Nanobody mutations against a Bacillales DUF309 protein

The target is a DUF309 domain-containing protein from Bacillales, possibly a single domain of it.

Target sequence: MYPDAYIQFLVHFHGDRDYFECHEILEEYWKETIKGDKQSIWVGLIMLAVSNYHFRRNNNSGAQRTLQKAISIFENKKKEGCTLGIDMDELLIFLPNRVIHIHSGLPYTSFNIPLIDQNLLAKCKTICKEKGHAWGMESNLEEDNLIHRHLLRDRSEVIQEREIAKKEKAHKKGEE

Starting nanobody, numbered sequentially along the chain: EVQLVESGGGLVQAGGSLRLSCVASGITISKREMAWYRQPPGNERDWVATIAGDKTVYADSVKGRFTVSRDNAKNTLYLQMNSLEPEDTATYYCWDGLLAIWGQGTLVTVSS

Computed backbone of the complex, before any changes:
């Protein structure tokens, strides 16, 4: 039996590609269950979604940094990842090469987390369909609401958003 | 059902060439992130080359000798392998990044 937060993370990660929602759902669950453990499998999954969020926004430095953090956690938490129905061996073959791909300037592409548990996969696909999305759908790079979702949060987000935009601007300059 | 089917492997002498094919069904490969990996006998699966959009990137060990390309009309990914060396001996796998699926593999043996 998988936590509902994990199922909803998978649905958003693979369905509508709402990586911001992925981050919100699992961060809340992580804080409720394993307070402060920055090495938990949940942090690895959060960093994976955050990496794709940055990559889709052309923040390659942020994308690379967060992906490297995710990989480090996954390497130390392979057993935990396997209990979540993930093919950790395949994931760890792919993710280090994605770091190279980000660094080499390949365009953002979506990917699916390789799931071994077919019952989990079927459940997630059903939920995606109920929400109006197909599992494994490529990101719509012109959908501003999904790409810039952080702009729709409360007033504290205005300060956070200014810092993010500043970092993204500096990052783009540094990459040119 | 989505499938990737590799072909074109075989026995070749060092210095020779082979072209591997990966025919996709159930998906359209245009612009997708796709890659070639290889697994030498008794070793782990190693990345070889990736194509995403119109850009390509290669592992250092194959750069200049291997070329990845795709034919969207045939829904087929290619790996052109030139100047083959015995250390290129491996089972070669096609991989789709979006769905995280693999083909069955095709064996390449390079004799000295």
């Amino acid at each position: 039996m998988y936590p509902d937060a994990y199922i909803q993370f998978l649905v958003h990660f693979h369905g509508d590609r709402d990586y911001f929602e992925c981050h919100e759902i699992l961060e809340e669950y992580w804080k409720e269950t394993i307070k402060g453990d920055k090495q938990s499998i949940w942090v690895g999954l959060i960093m994976l979604a955050v990496s794709n969020y940055h990559f889709r926004r052309n923040n390659n430095s942020g994308a690379q940094r967060t992906l490297q953090k995710a990989i480090s956690i996954f390497e130390n938490k392979k057993k935990e990842g396997c209990t979540l129905g993930i093919d950790m061996d395949e994931l760890l073959i792919f993710l280090p090469n994605r770091v190279i791909h980000i660094h080499s300037g390949l365009p953002y592409t979506s990917f699916n987390i390789p799931l071994i548990d077919q019952n989990l996969l079927a459940k997630c696909k059903t939920i995606c369909k109920e929400k109006g999305h197909a599992w494994g759908m490529e990101s719509n790079l012109e959908e501003d609401n999904l790409i810039h979702r952080h702009l729709l949060r409360d007033r504290s987000e205005v300060i956070q958003e200014r810092e993010i935009a500043k970092k993204e601007k500096a990052h783009k300059k540094g990459e040119e | 059902e989505v499938q990737l089917v590799e072909s074109g492997g075989g026995l070749v002498q060092a210095g020779g060439s082979l072209r591997l094919s990966c025919v996709a069904s159930g998906i359209t490969i245009s612009k997708r992130e796709m890659a070639w990996y290889r697994q030498p006998p008794g070793n782990e699966r190693d990345w070889v080359a990736t194509i995403a959009g119109d850009k390509t990137v290669y592992a250092d060990s194959v750069k200049g000798r291997f070329t990845v390309s795709r034919d969207n009309a045939k829904n087929t990914l290619y790996l052109q392998m030139n100047s083959l060396e015995p250390e290129d001996t491996a089972t070669y796998y096609c991989w789709d990044g979006l769905l995280a699926i693999w083909g069955q593999g095709t064996l390449v043996t390079v004799s000295s």

All structures and effects on binding here are computed from a model's assessment of the interface, not measured.

The first variant is E33→Q in CDR1. Binder E33 forms a salt bridge with target R98, hydrogen bonds to H101 and T109, and rests against T109. The predicted strength of binding grows. Glutamine loses the salt bridge but keeps the other contacts, so a neutral amide may be easier to bury here than a charge. Q33 is carried forward.

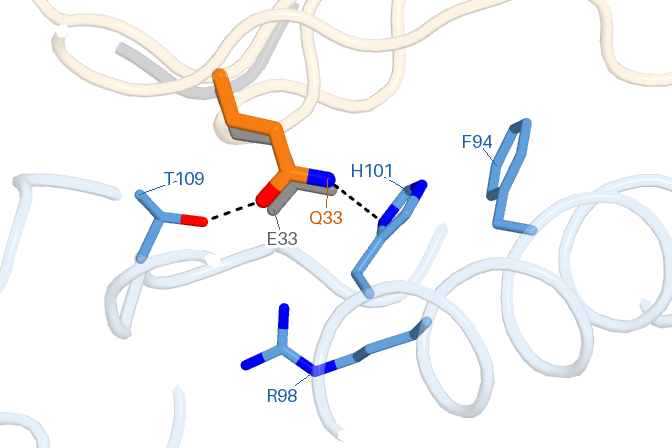
E33→Q near target R98, H101 and T109, with the old side chain gray, the new one orange and target residues blue. These views use one predicted model apiece and draw its polar contacts as dashes; a bond that most other predictions lack is treated as absent in the text.

L98→F changes a CDR3 leucine that lies against target S110, M137 and E138 and hydrogen bonds to N112 through its backbone. Binding drops sharply, per the model. The variant cannot be placed reliably on the target, perhaps because a rigid ring does not fit the leucine's space.

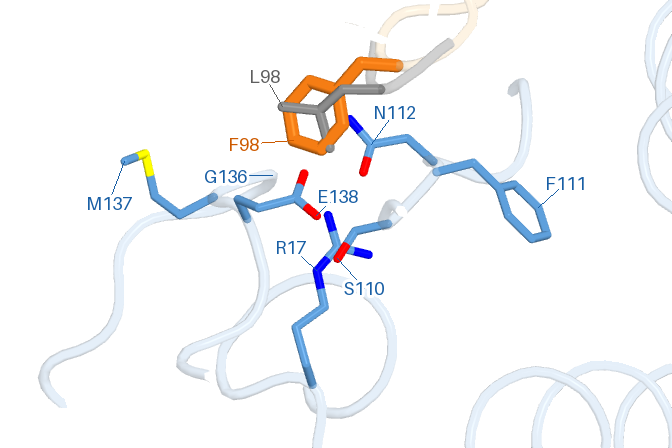
L98→F with target S110, N112, M137 and E138.

L98→M replaces the same leucine with an unbranched chain. This variant's affinity probably sinks below the running best. Methionine keeps the backbone-to-backbone bond with target N112 and touches E138, but loses S110 and M137. Hydrophobicity alone seems insufficient.

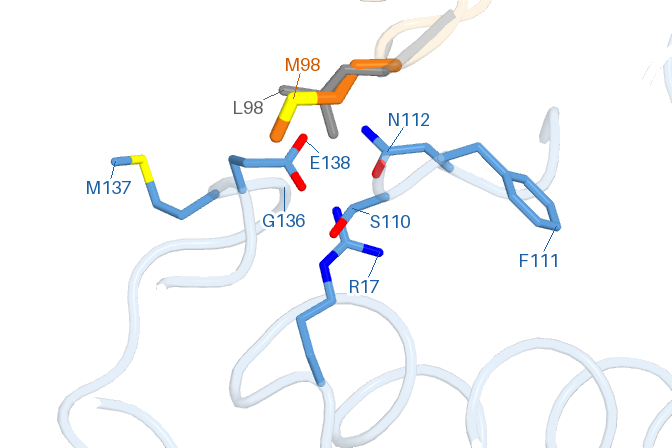
L98→M with target S110, N112, M137 and E138.

G97→E adds a side chain in CDR3, where glycine only grazes target S110, F111 and N112. The model flags an affinity loss. Glutamate forms a salt bridge with target R98 and meets T109, but binder Q33 loses its hydrogen bond to T109 and binder L98 loses M137. The new ion pair apparently does not repay the disturbance.

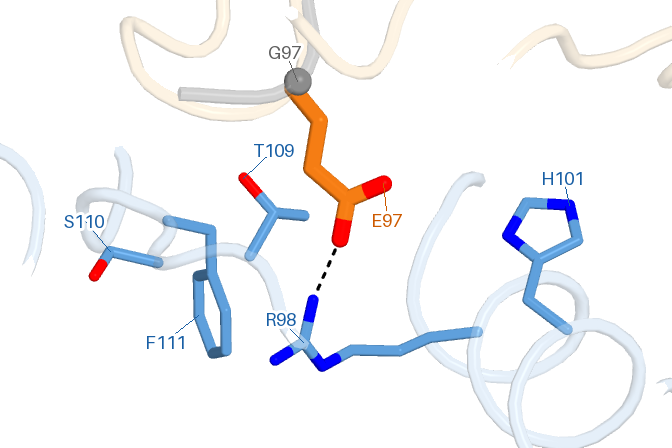
G97→E with target R98, T109 and S110.

A52→L enlarges a CDR2 alanine that sits against target L106 and P107. The model expects greatly diminished binding. It finds no dependable arrangement of the complex, which suggests little spare room beside this target loop.

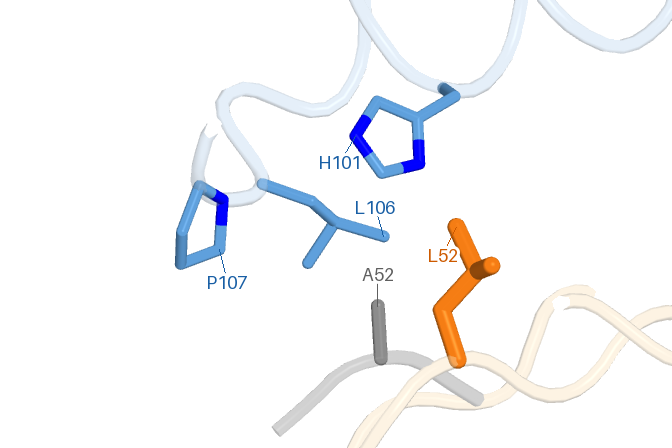
A52→L with target H101, L106 and P107.

L98→Y puts a phenol ring in place of the leucine beside target S110, M137 and E138. Predicted binding strength shrinks greatly, and the docking becomes uncertain. As with phenylalanine, the ring is the likely obstacle.

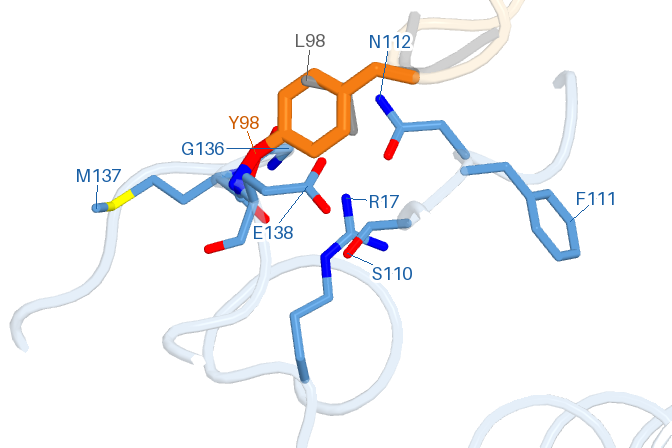
L98→Y with target S110, N112, M137 and E138.

L98→P exchanges that leucine, whose backbone bonds to target N112, for a residue that constrains the chain. Binding drops, per the model. A backbone bond to N112 and contact with E138 survive, but S110 and M137 are lost, as is binder Q33's hydrogen bond to T109. Proline probably covers too little of this surface.

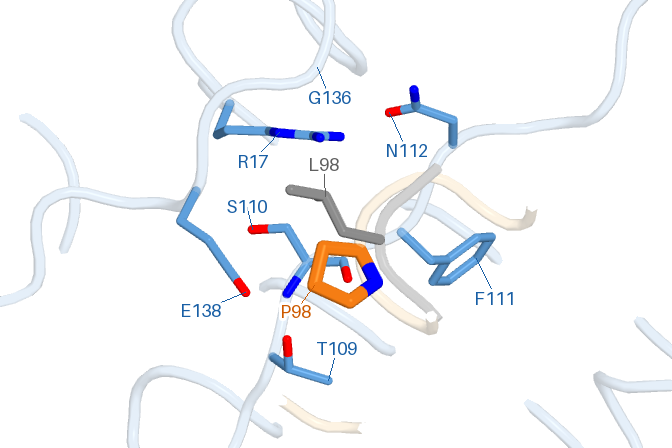
L98→P with target T109, S110, N112 and E138.

L98→W brings the largest side chain to the leucine's site by target S110 and E138. Affinity probably sinks far below the running best. No trustworthy complex emerges, consistent with a site that excludes aromatic rings.

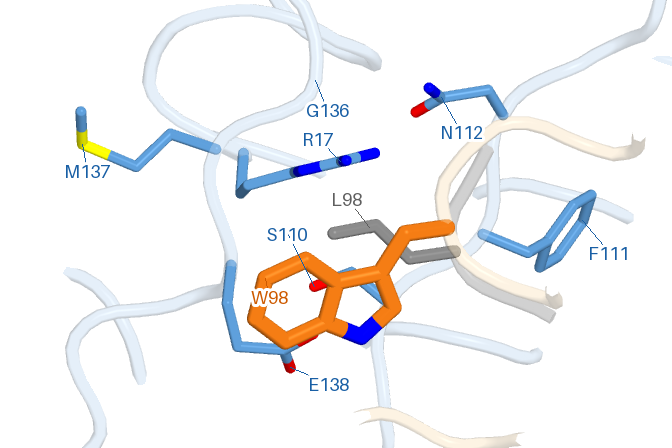
L98→W with target S110, N112, M137 and E138.

T50→R alters a CDR2 threonine that hydrogen bonds to target H101 and touches both H101 and L106. The model flags a large affinity loss and cannot settle on a binding mode. A long, charged side chain may be too much for the space threonine occupies.

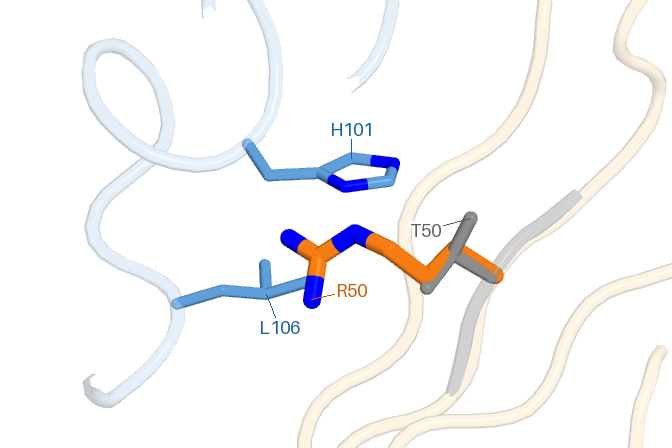
T50→R laid onto the earlier design's pose, with target H101 and L106.

L99→Y changes a CDR3 leucine that only brushes target N112 and G136. The model expects essentially unaltered binding. Tyrosine is just as loosely engaged, while binder L98 trades M137 for F111. Extra bulk seems to find nothing to hold, and L99 stays.

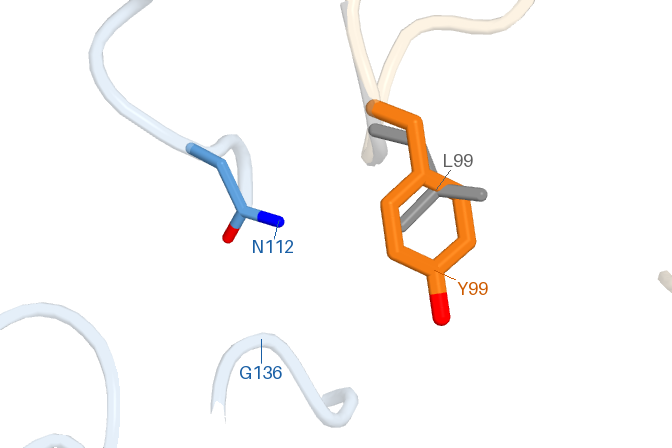
L99→Y with target N112 and G136.

Q33→P removes the binder glutamine that hydrogen bonds to target H101 and T109. Predicted binding strength shrinks greatly, with no credible placement on the target. Proline cannot supply those side-chain bonds and may also distort the backbone.

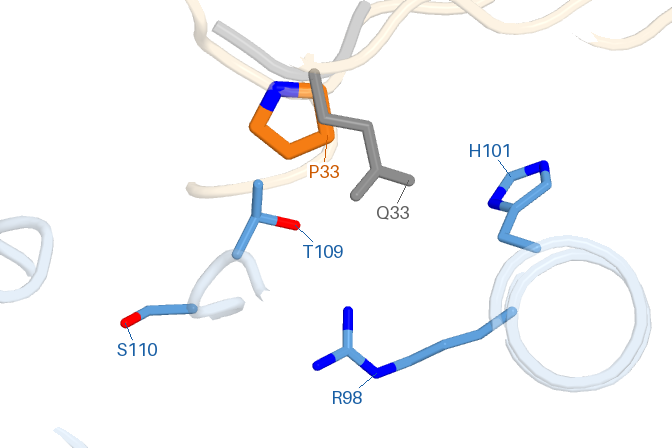
Q33→P with target R98, H101 and T109.

L99→N puts a small amide in place of the leucine at the edge of target N112 and G136. Binding rises, per the model. Asparagine hydrogen bonds to N112. Binder L98 now lies against F111 and N112 while releasing M137, and binder A100 reaches E90. A polar partner for N112 appears more useful than either leucine or tyrosine. N99 joins Q33 in the running best.

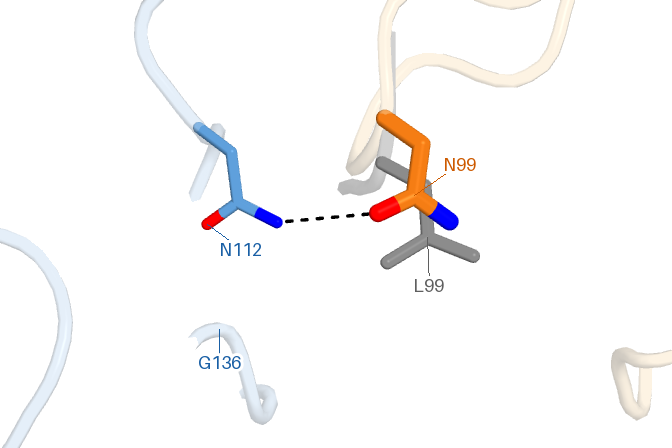
L99→N with target N112 and G136.

T50→H replaces the threonine that bonds to target H101 and touches L106. Affinity probably falls far below the running best. Histidine contacts target N97 and L106 but loses H101, and binder W47 loses its contact with N97. Together with the arginine result, this suggests that the position needs a small hydrogen-bonding side chain.

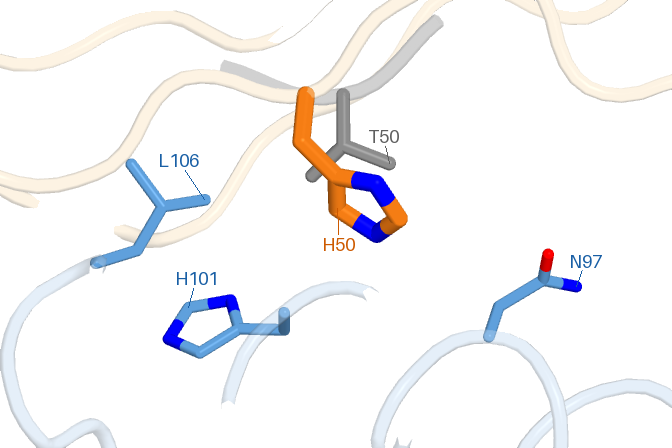
T50→H with target N97, H101 and L106.

A52→P changes the alanine that, in the running best, touches target P107. The model flags a large affinity loss, and the binder's position becomes uncertain. Proline is compact, so its restricted backbone may matter as much as its size.

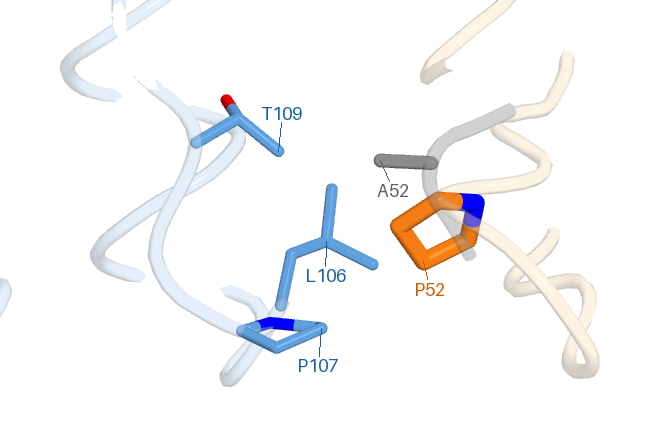
A52→P with target L106, P107 and T109.

K55→H swaps a CDR2 lysine that rests on target P107. The model expects binding to remain about the same. Histidine touches both L106 and P107, and binder A100 gains contact with F94. These additions bring no clear benefit, suggesting a tolerant position, and K55 stays.

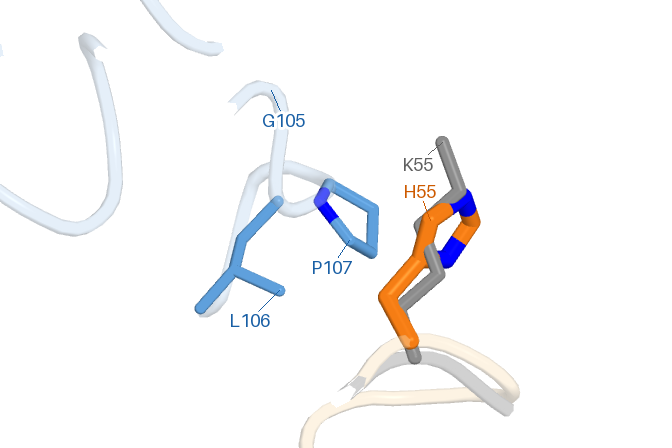
K55→H with target G105, L106 and P107.

A100→F enlarges a CDR3 alanine that touches target E90. The predicted strength of binding grows. The ring keeps E90 and reaches L91, F94, F111 and P114, apparently filling a largely hydrophobic patch that alanine leaves open. F100 is carried forward with Q33 and N99.

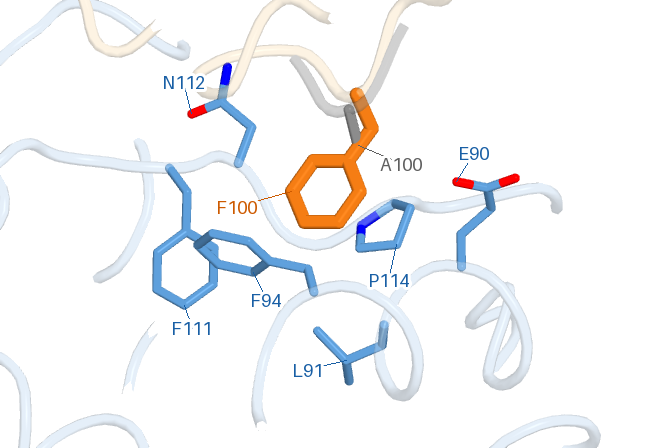
A100→F with target E90, L91, F94, F111 and P114.

L98→P is now tested in this background, where the leucine lies against target S110, F111 and N112 and shares a backbone bond with N112. Binding drops sharply, per the model, more than it did for this mutation before. Backbone bonding to N112 persists and binder F100 gains contact with N112, but the leucine's packing disappears. That loss probably explains the direction, though the contacts do not clearly explain the larger penalty.

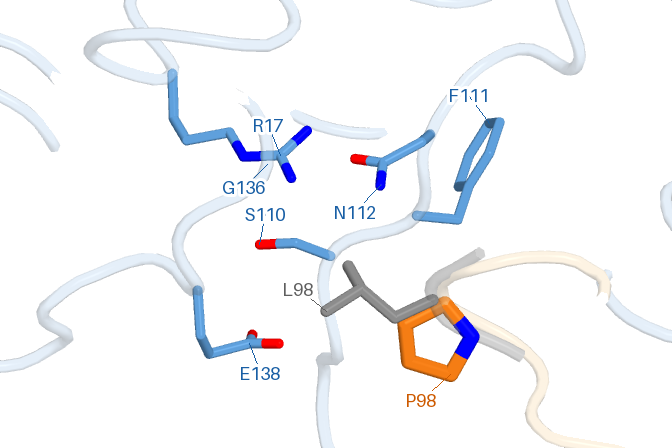
L98→P with target S110, F111 and N112.

L98→Q substitutes a polar side chain of similar size for the leucine against target S110, F111 and N112. Affinity probably sinks far below the running best. Glutamine keeps backbone bonding to N112 and adds a hydrogen bond to the backbone of G136, but gives up the packing. Polar bonds seem unable to replace leucine's close nonpolar fit.

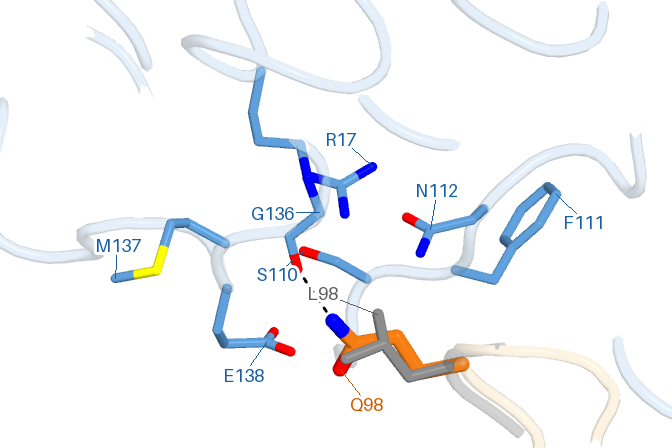
L98→Q with target S110, F111, N112 and G136.

The best design overall carries E33→Q/L99→N/A100→F and is predicted to bind far better than the starting nanobody, with a confidently modelled interface.

Final sequence: EVQLVESGGGLVQAGGSLRLSCVASGITISKRQMAWYRQPPGNERDWVATIAGDKTVYADSVKGRFTVSRDNAKNTLYLQMNSLEPEDTATYYCWDGLNFIWGQGTLVTVSS

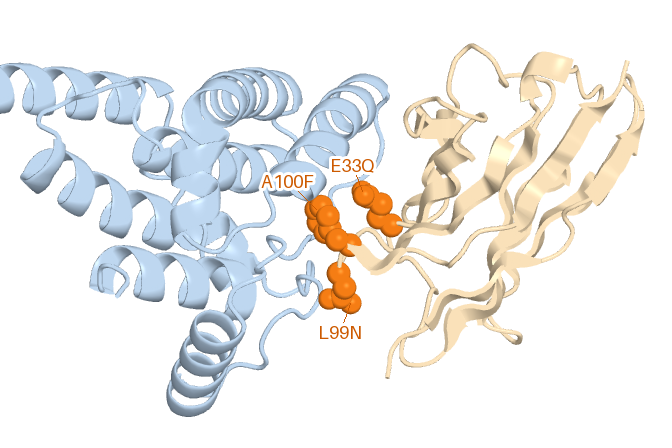
The final complex, with the target pale blue, the binder pale orange and side chains that differ from the start as orange spheres.

The predictions favor a CDR3 closely fitted to the target around F111 and N112. Binder position 98 prefers leucine, whose backbone bonds to N112, over every aromatic, flexible, polar or cyclic replacement tried. Position 99 benefits from a small amide that bonds to N112, and position 100 from an aromatic ring against L91, F94, F111 and P114.

Elsewhere they favor neutral glutamine at binder position 33 beside target T109, a small hydroxyl-bearing residue at 50 beside H101, and alanine at 52 beside P107. Position 55 accepts lysine or histidine. Binder Y37, W47, V57, W95 and W102 complete the modelled interface, mainly along the target helix from E90 to S104, but were not varied.

The predictions argue against added bulk at binder positions 50, 52 and 98, and against proline at 33, 52 and 98. They also give no reason to pursue a salt bridge with target R98, since glutamate fares worse than glutamine at 33 and worse than glycine at 97.